# Reshaping a minibinder's interface with Mitsuokella gp17

The target, tail completion protein gp17 from Mitsuokella (possibly a single domain of it): MIKHMPVLELQQAIYDLLEKGQTTKVYREVPAEAESPYIMLGLCIMKPDADETKTNVIWNCSVAIDIWSTGAGTGEIIEDESESDTAQQIPDQAKKVYEAVNDINYLVSKYGDRIAVDGYKALDADVEQCETYPTSDLGYHATITTRFLLTDK

The starting design, a 75-residue minibinder: MSLEEAIADFNAFIAEMRRGGIARPSEEERRRARERAERFQEYLVERARREISREEYAAIIRANQAALIFQDELN

A model of the two together, with the target as the first chain:
Amino acid sequence: MIKHMPVLELQQAIYDLLEKGQTTKVYREVPAEAESPYIMLGLCIMKPDADETKTNVIWNCSVAIDIWSTGAGTGEIIEDESESDTAQQIPDQAKKVYEAVNDINYLVSKYGDRIAVDGYKALDADVEQCETYPTSDLGYHATITTRFLLTDK
Amino acid sequence: MSLEEAIADFNAFIAEMRRGGIARPSEEERRRARERAERFQEYLVERARREISREEYAAIIRANQAALIFQDELN
């Protein structure tokens, strides 16, 4: 018999962890005027341990945490002034994205195994991978795939 | 199949399941429904790994949330 899935509880706990532990704005629903870059809670997949003879269900939860940069951050303009080899990037946007990625990695790695999920006990947490993609306006989309093991109390 | 069509197809499926009295489906019906929801989530994951717009990504997240709620209902 499979028990209640901790979808909202885990999402809230991750939101709280990130809101308290770092400075990039975190959204569950992104407003039209969101300032770049921002963090968004992404795809969530939850699978129970299939052994029905256990007294507790262990939930294997995969949660994507996304950082979006729309290329409209601080307003710095990148032009290829040298035309040869020193094209200026938008270092402020890229730097902010990488700082957010590093902060998320740190928070999940350090505190994830005791994340406060209402009604559940955290057993383990891990950062499985980080993928970063440029956007059409020299911005970025980064996705950090995290994994949490939870058991009911 | 386009993202919009895939989402509409899955939403139609869960609506049909709900009309059939989801609270009392057979164990086999629950298993098939869970497998279909898992395949849909796998599709969403792969679609999200492409270059996509903010609007498309938001739609993927909403569709994934609907799939999670449906899976919880099957328990």

The site centred on target strands carrying Met40, Leu43, Cys44, Asp66, Trp68 and His141. It was bordered by a helix bearing Val7, Leu8 and Gln11, and by loops around Glu29 and Pro134. The binder's helix 3 ran across this surface, with helix 2 alongside and a short loop joining them.

All the structures and binding effects described here were computed, and none was measured. Every replacement was in the binder, and each mutant was compared with the parent, meaning the best design up to that point.

## Helix 3 and the target's strands

Arg49His/Arg54Glu/Tyr57Glu was predicted to weaken binding greatly, and the mutant could not be placed reliably on the target. In the parent, Arg49 of helix 2 formed a salt bridge with target Glu131. On helix 3, Arg54 hydrogen-bonded to target Tyr38 and leaned on Trp68, while Tyr57 lay against target Met40, Asp66, Trp68 and His141 and hydrogen-bonded to Asp66. New negative charges near that aspartate may have been unwelcome, but no single replacement could be blamed.

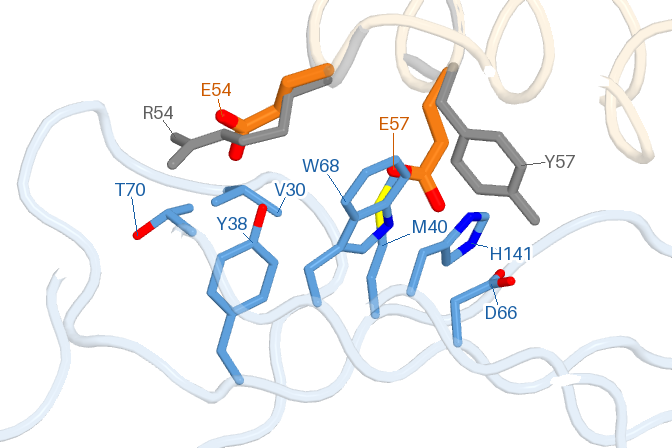
Tyr57Glu and Arg54Glu laid onto the parent's pose near target Met40, Asp66 and Trp68, with old side chains gray, new ones orange and target residues blue. Throughout, dashed lines are the polar contacts of just the one model drawn; only those that persist from model to model count as bonds in the text.

With Ile60Met, the modelled interaction got stronger. Both side chains rested against target Leu43, and the new contacts appeared on helix 2: binder Gln41 met target Ile45, Glu38 met target Lys47, and Glu42 formed a salt bridge with that lysine. The flexible, unbranched methionine may have let helix 2 settle closer. This mutant became the parent.

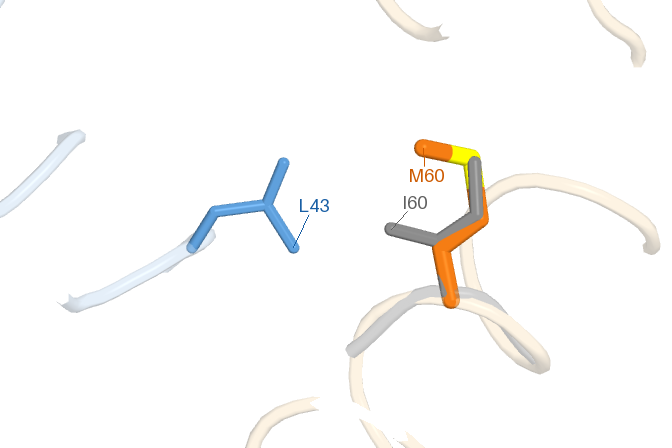
Ile60Met beside target Leu43.

Asn64Asp was expected to reduce affinity sharply, and it left the binder's position uncertain. Asn64 had touched target Leu43 and hydrogen-bonded to the backbone of Cys44. Aspartate has nearly the same shape but lacks the amide's hydrogen-bond donor, and it probably placed a charge where water could not easily reach it.

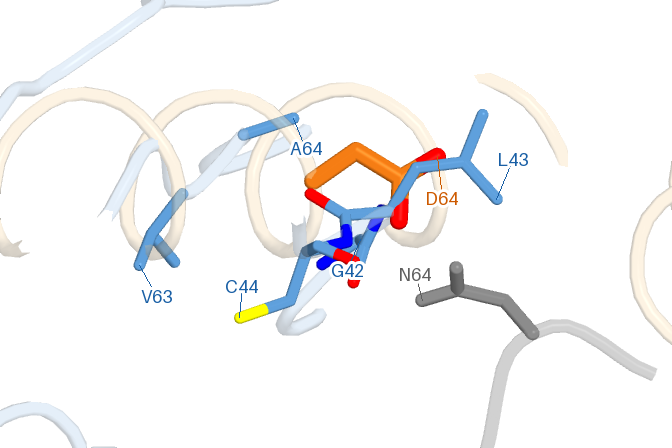
Asn64Asp laid onto the parent's pose near target Leu43 and Cys44.

Gln65Arg made the modelled interaction much weaker. Glutamine had hydrogen-bonded to target Gln11, whereas the longer arginine reached the backbone of target Arg28 instead. Binder Glu51 and Ile52 also lost contacts with the target loop from Pro134 to Ser136, suggesting that the new bond came at the cost of the wider fit.

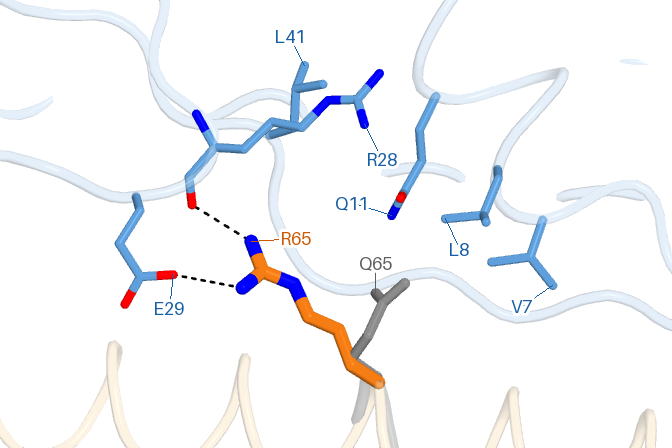
Gln65Arg with target Gln11, Arg28 and Glu29.

A large loss of affinity was predicted for Ile61Met. Isoleucine sat over target Gly42 and Leu43, and methionine extended that reach to Met40. However, binder Arg49 lost touch with target Tyr133, and Ile52 lost its backbone hydrogen bonds to target Thr135 and Ser136. A longer side chain here may have pushed the binder out of position.

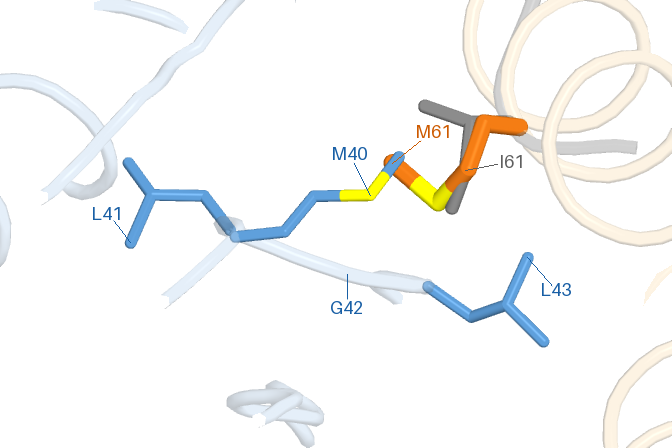
Ile61Met over target Met40, Gly42 and Leu43.

## The connecting loop and its flanking helices

Glu27Trp/Arg50Trp/Tyr57Phe left predicted binding about the same. Position 27 had no lasting contact before or after, and the loop's Trp50 gave up arginine's faint contact with target Pro134. Phe57 stayed against target Met40, Asp66, Trp68 and His141, but lost Leu43 and the hydrogen bond to Asp66. Binder Glu51 and Ile52 lost some contacts too. The ring seemed to matter more than its hydroxyl, although the other replacements clouded the comparison. The parent was kept.

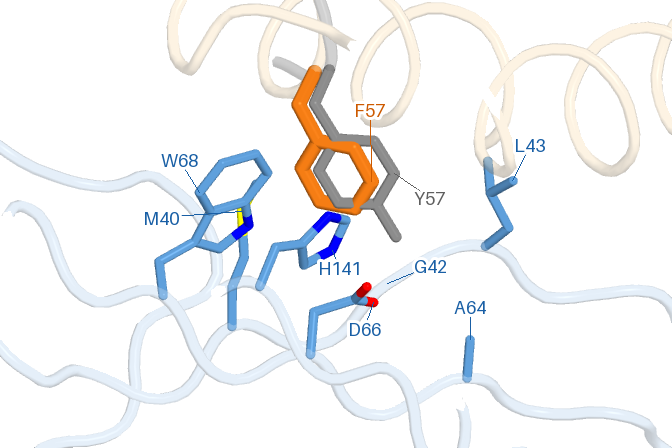
Tyr57Phe among target Met40, Asp66, Trp68 and His141.

The modelled interaction got far weaker with Glu38Phe/Ile52Pro/Asn64Glu, which yielded no dependable arrangement of the complex. Glu38 had touched target Lys47, Ile52 had made backbone hydrogen bonds to target Thr135 and Ser136, and Asn64 had bonded to target Cys44. Proline has no backbone NH to donate, and glutamate brought an acid back to position 64. Either could have hurt, as could Phe38.

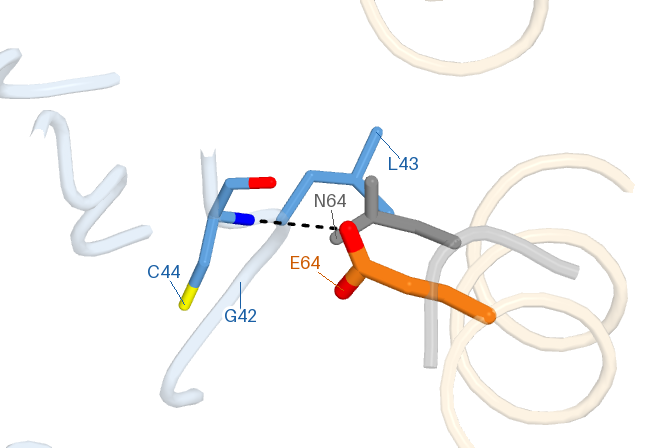
Asn64Glu near target Gly42, Leu43 and Cys44.

Gln65Asn was predicted to weaken binding. With the amide on a side chain one carbon shorter, the hydrogen bond to target Gln11 faded to a marginal contact. Binder Glu38, Glu51 and Ile52 each lost a contact as well. Taken with the arginine mutant, this suggested that glutamine had the length and chemistry to suit Gln11.

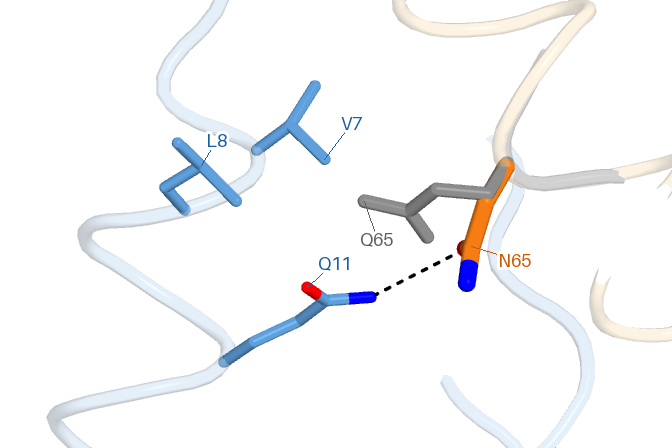
Gln65Asn with target Val7, Leu8 and Gln11.

Arg54Ile was expected to reduce affinity severely, and the binder had no clear placement. In this parent, Arg54 lay against target Trp68 and Thr70, bonded to the backbone of Ser69, and met Asp137 through both a salt bridge and its own backbone. Isoleucine could supply neither polar side-chain contact, and its branched shape may have fitted poorly at the start of helix 3.

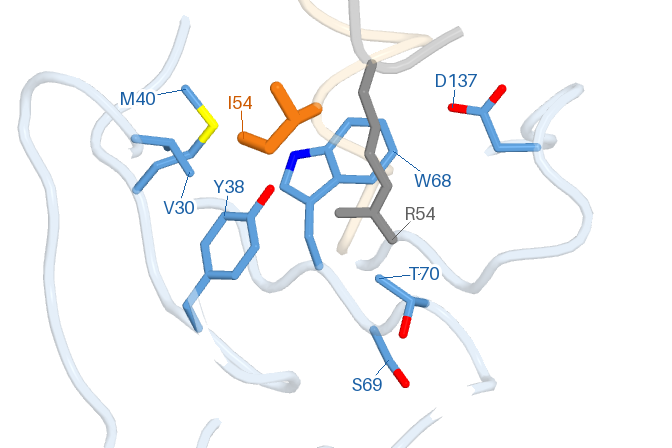
Arg54Ile laid onto the parent's pose near target Trp68, Ser69, Thr70 and Asp137.

Tyr57Leu also greatly weakened the modelled interaction, with no trustworthy bound structure. Tyrosine had spanned target Met40, Leu43, Asp66, Trp68 and His141. Since the mutant containing Phe57 had coped without the hydroxyl, the likely problem was the missing flat ring, which leucine's greasy but smaller side chain could not replace.

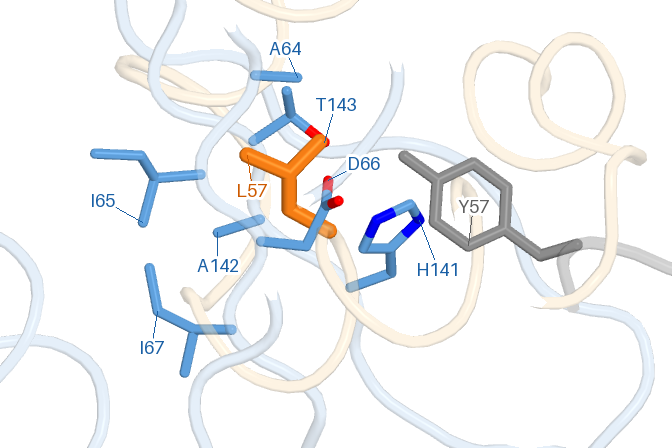
Tyr57Leu laid onto the parent's pose near target Asp66, His141 and Thr143.

## The rim of the site

Ile69Phe was predicted to strengthen binding. Late in helix 3, isoleucine had made no persistent contact, but phenylalanine reached Val7 and Leu8 on the target's helix. Covering those nonpolar side chains plausibly outweighed the loss of binder Glu51's contact with target Pro134. Phe69 joined Met60 in the new parent.

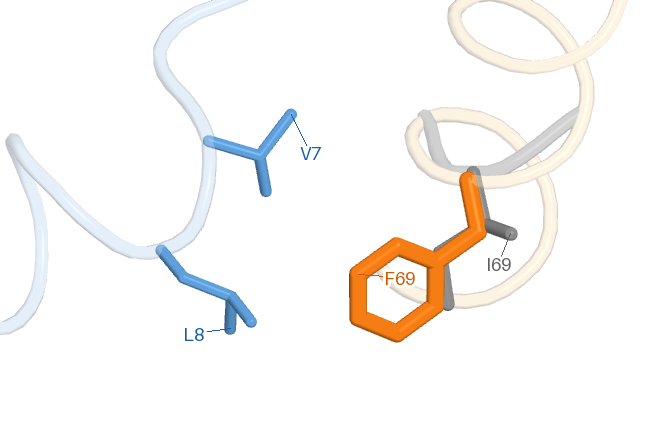
Ile69Phe against target Val7 and Leu8.

Glu28Asp/Ile52Val/Ala58Gln was expected to enhance affinity further. Position 28 stayed clear of the target, and Val52 kept the backbone bonds to target Thr135 and Ser136 while losing one to Pro134. On helix 3, where Ala58 had made no steady contact, Gln58 hydrogen-bonded to target Glu29 and the backbones of Arg28 and Val30.

Binder Arg62 also gained a salt bridge with target Glu29, and Glu51 engaged target Pro134 and Ser136. In exchange, Arg54 lost its salt bridge to target Asp137, and Met60 and Ile61 left target Leu43. Gln58 offered the most visible explanation for the gain, but it was never tested alone. All three replacements were carried forward.

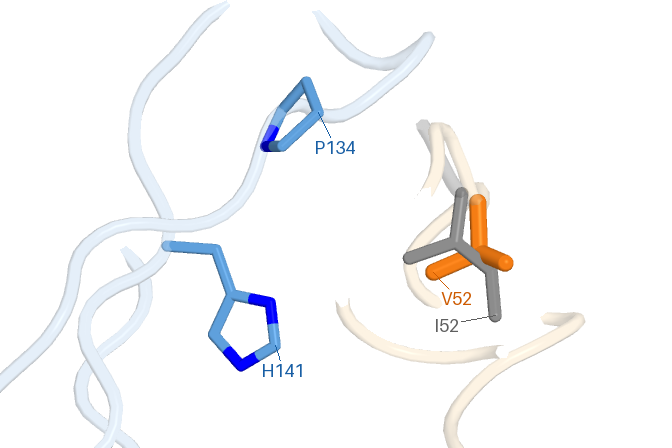
Ile52Val with target Pro134 and His141.

The modelled interaction was essentially unchanged by Arg50Gln, which was not retained. Both side chains only grazed target Pro134, so this loop position apparently had little use for its charge.

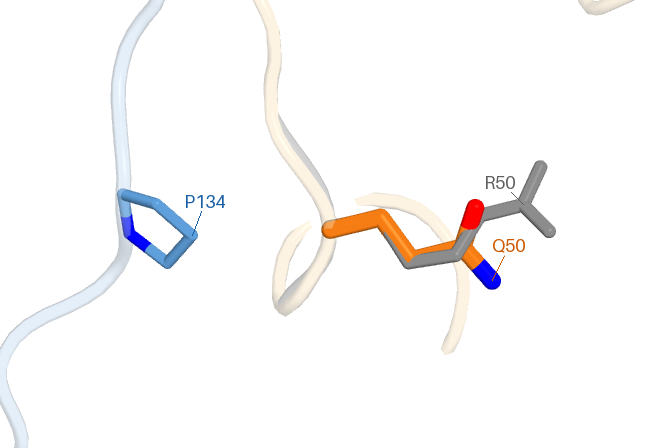
Arg50Gln near target Pro134.

## From target Leu43 and Lys47 out to the edges

Asn64Asp, made this time in the updated parent, was again predicted to weaken binding drastically and gave no convincing complex. Asn64 had still been touching target Leu43 and bonding to the Cys44 backbone. The contacts gained elsewhere evidently could not compensate for exchanging its amide for an acid.

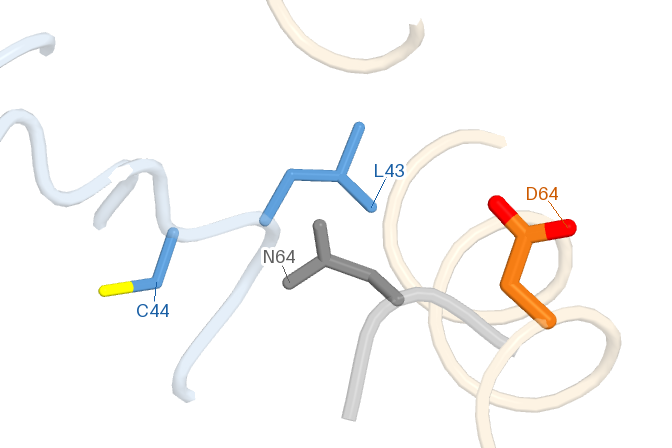
Asn64Asp laid onto the updated parent's pose beside target Leu43 and Cys44.

Glu42Gln had little effect on expected affinity and was not kept. The salt bridge from helix 2 to target Lys47 disappeared, leaving only a slight brush with target Ile45. Surface ion pairs often contribute little because water competes for both partners, which may have applied here.

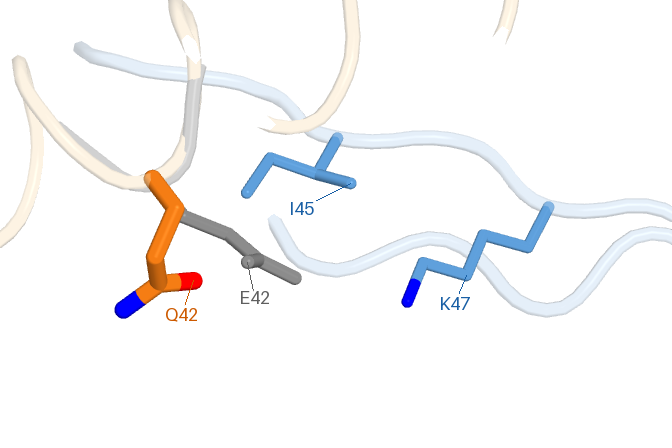
Glu42Gln near target Ile45 and Lys47.

Predicted binding held roughly steady with Glu51Gly/Arg54Pro/Ile61Val, so the parent stayed. Gly51 gave up nearly all of glutamate's contact with target residues 134 to 136. Pro54 kept target Trp68 but lost Val30, Met40 and the backbone bond to Asp137. Val61 touched target Met40, Gly42 and Leu43, where isoleucine had touched only Gly42.

Binder Tyr57 gained contacts with target Gly42 and Leu43, while Val52 and Gln58 lost some hydrogen bonds. Gains and losses may have cancelled. Arginine was thus not indispensable at position 54, at least in this combination, perhaps because proline, unlike isoleucine, is well suited to starting a helix.

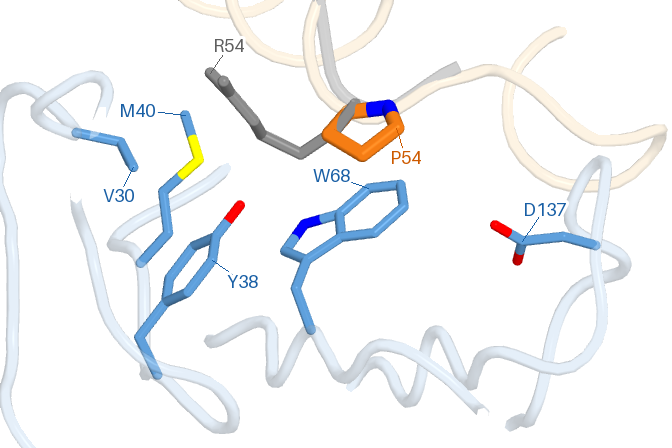
Arg54Pro with target Val30, Met40, Trp68 and Asp137.

Asn64Phe made the modelled interaction far weaker, and how the binder would sit was unclear. A bulky ring could not reproduce asparagine's hydrogen bond to target Cys44 and may have crowded target Leu43. Together with the acidic mutants, this pointed to a need for a small, neutral, hydrogen-bonding side chain.

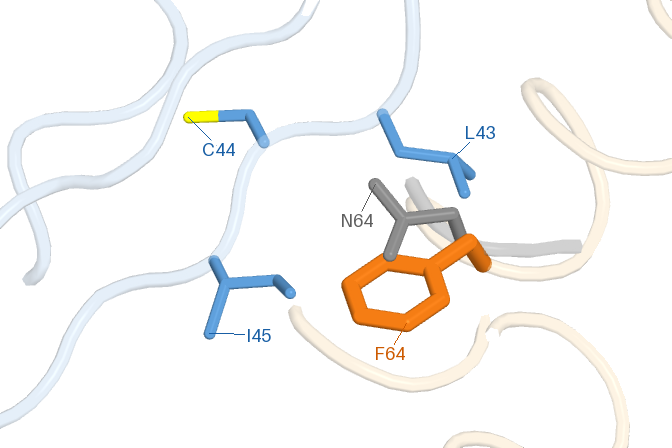
Asn64Phe near target Leu43, Cys44 and Ile45.

Glu42Arg was expected to leave affinity about where it was, and it was not adopted. The salt bridge to target Lys47 vanished, and arginine found no stable partner. That even a charge reversal was tolerated supported the idea that this ion pair added little.

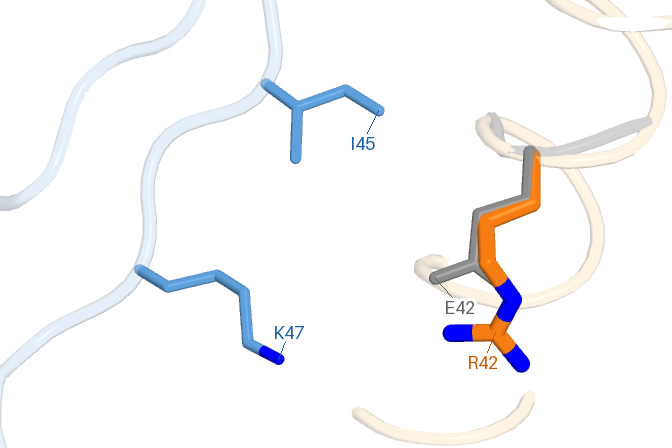
Glu42Arg near target Ile45 and Lys47.

With Phe69Leu, the modelled interaction got neither clearly stronger nor weaker. Phenylalanine had covered target Val7 and Leu8, whereas leucine only skimmed Val7. The contacts did not explain why this cost so little, and they left the earlier gain hard to assign to the ring alone. Phe69 stayed.

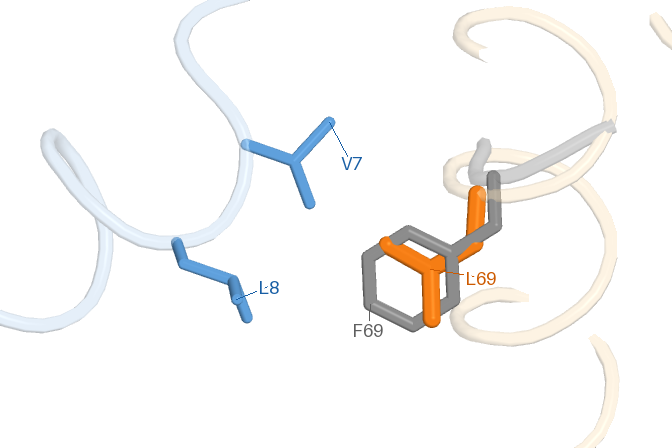
Phe69Leu beside target Val7 and Leu8.

## The whole interface

The best design carried Glu28Asp/Ile52Val/Ala58Gln/Ile60Met/Ile69Phe. It was predicted to bind much more strongly than the starting design, through a confidently modelled interface.

Its sequence: MSLEEAIADFNAFIAEMRRGGIARPSEDERRRARERAERFQEYLVERARREVSREEYQAMIRANQAALFFQDELN

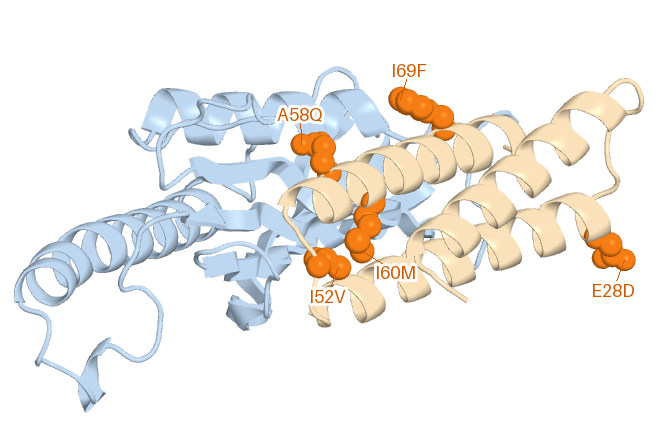
The final complex, with the target pale blue, the binder pale orange and the side chains that differ from the start as orange spheres.

The predictions favored a binder anchored by helix 3. They called for an aromatic ring at position 57 against target Met40, Trp68 and His141, asparagine at 64 for the target's Cys44 backbone, and glutamine at 65 for target Gln11. Position 61 suited a compact, branched nonpolar residue over target Gly42. Arginine served at 54 beside target Trp68, with proline tolerated in one combination.

Around that core, the predictions favored methionine at 60 and phenylalanine or leucine at 69, near target Val7. Glutamine at 58, facing the target's Glu29 loop, and valine at 52, whose backbone bonded to target Thr135 and Ser136, were supported only as part of a group. Positions 42 and 50 were permissive.

The changes to avoid, by these predictions, were an acid or a bulky ring at 64, a nonaromatic residue at 57, isoleucine at 54, methionine at 61, and arginine or asparagine at 65.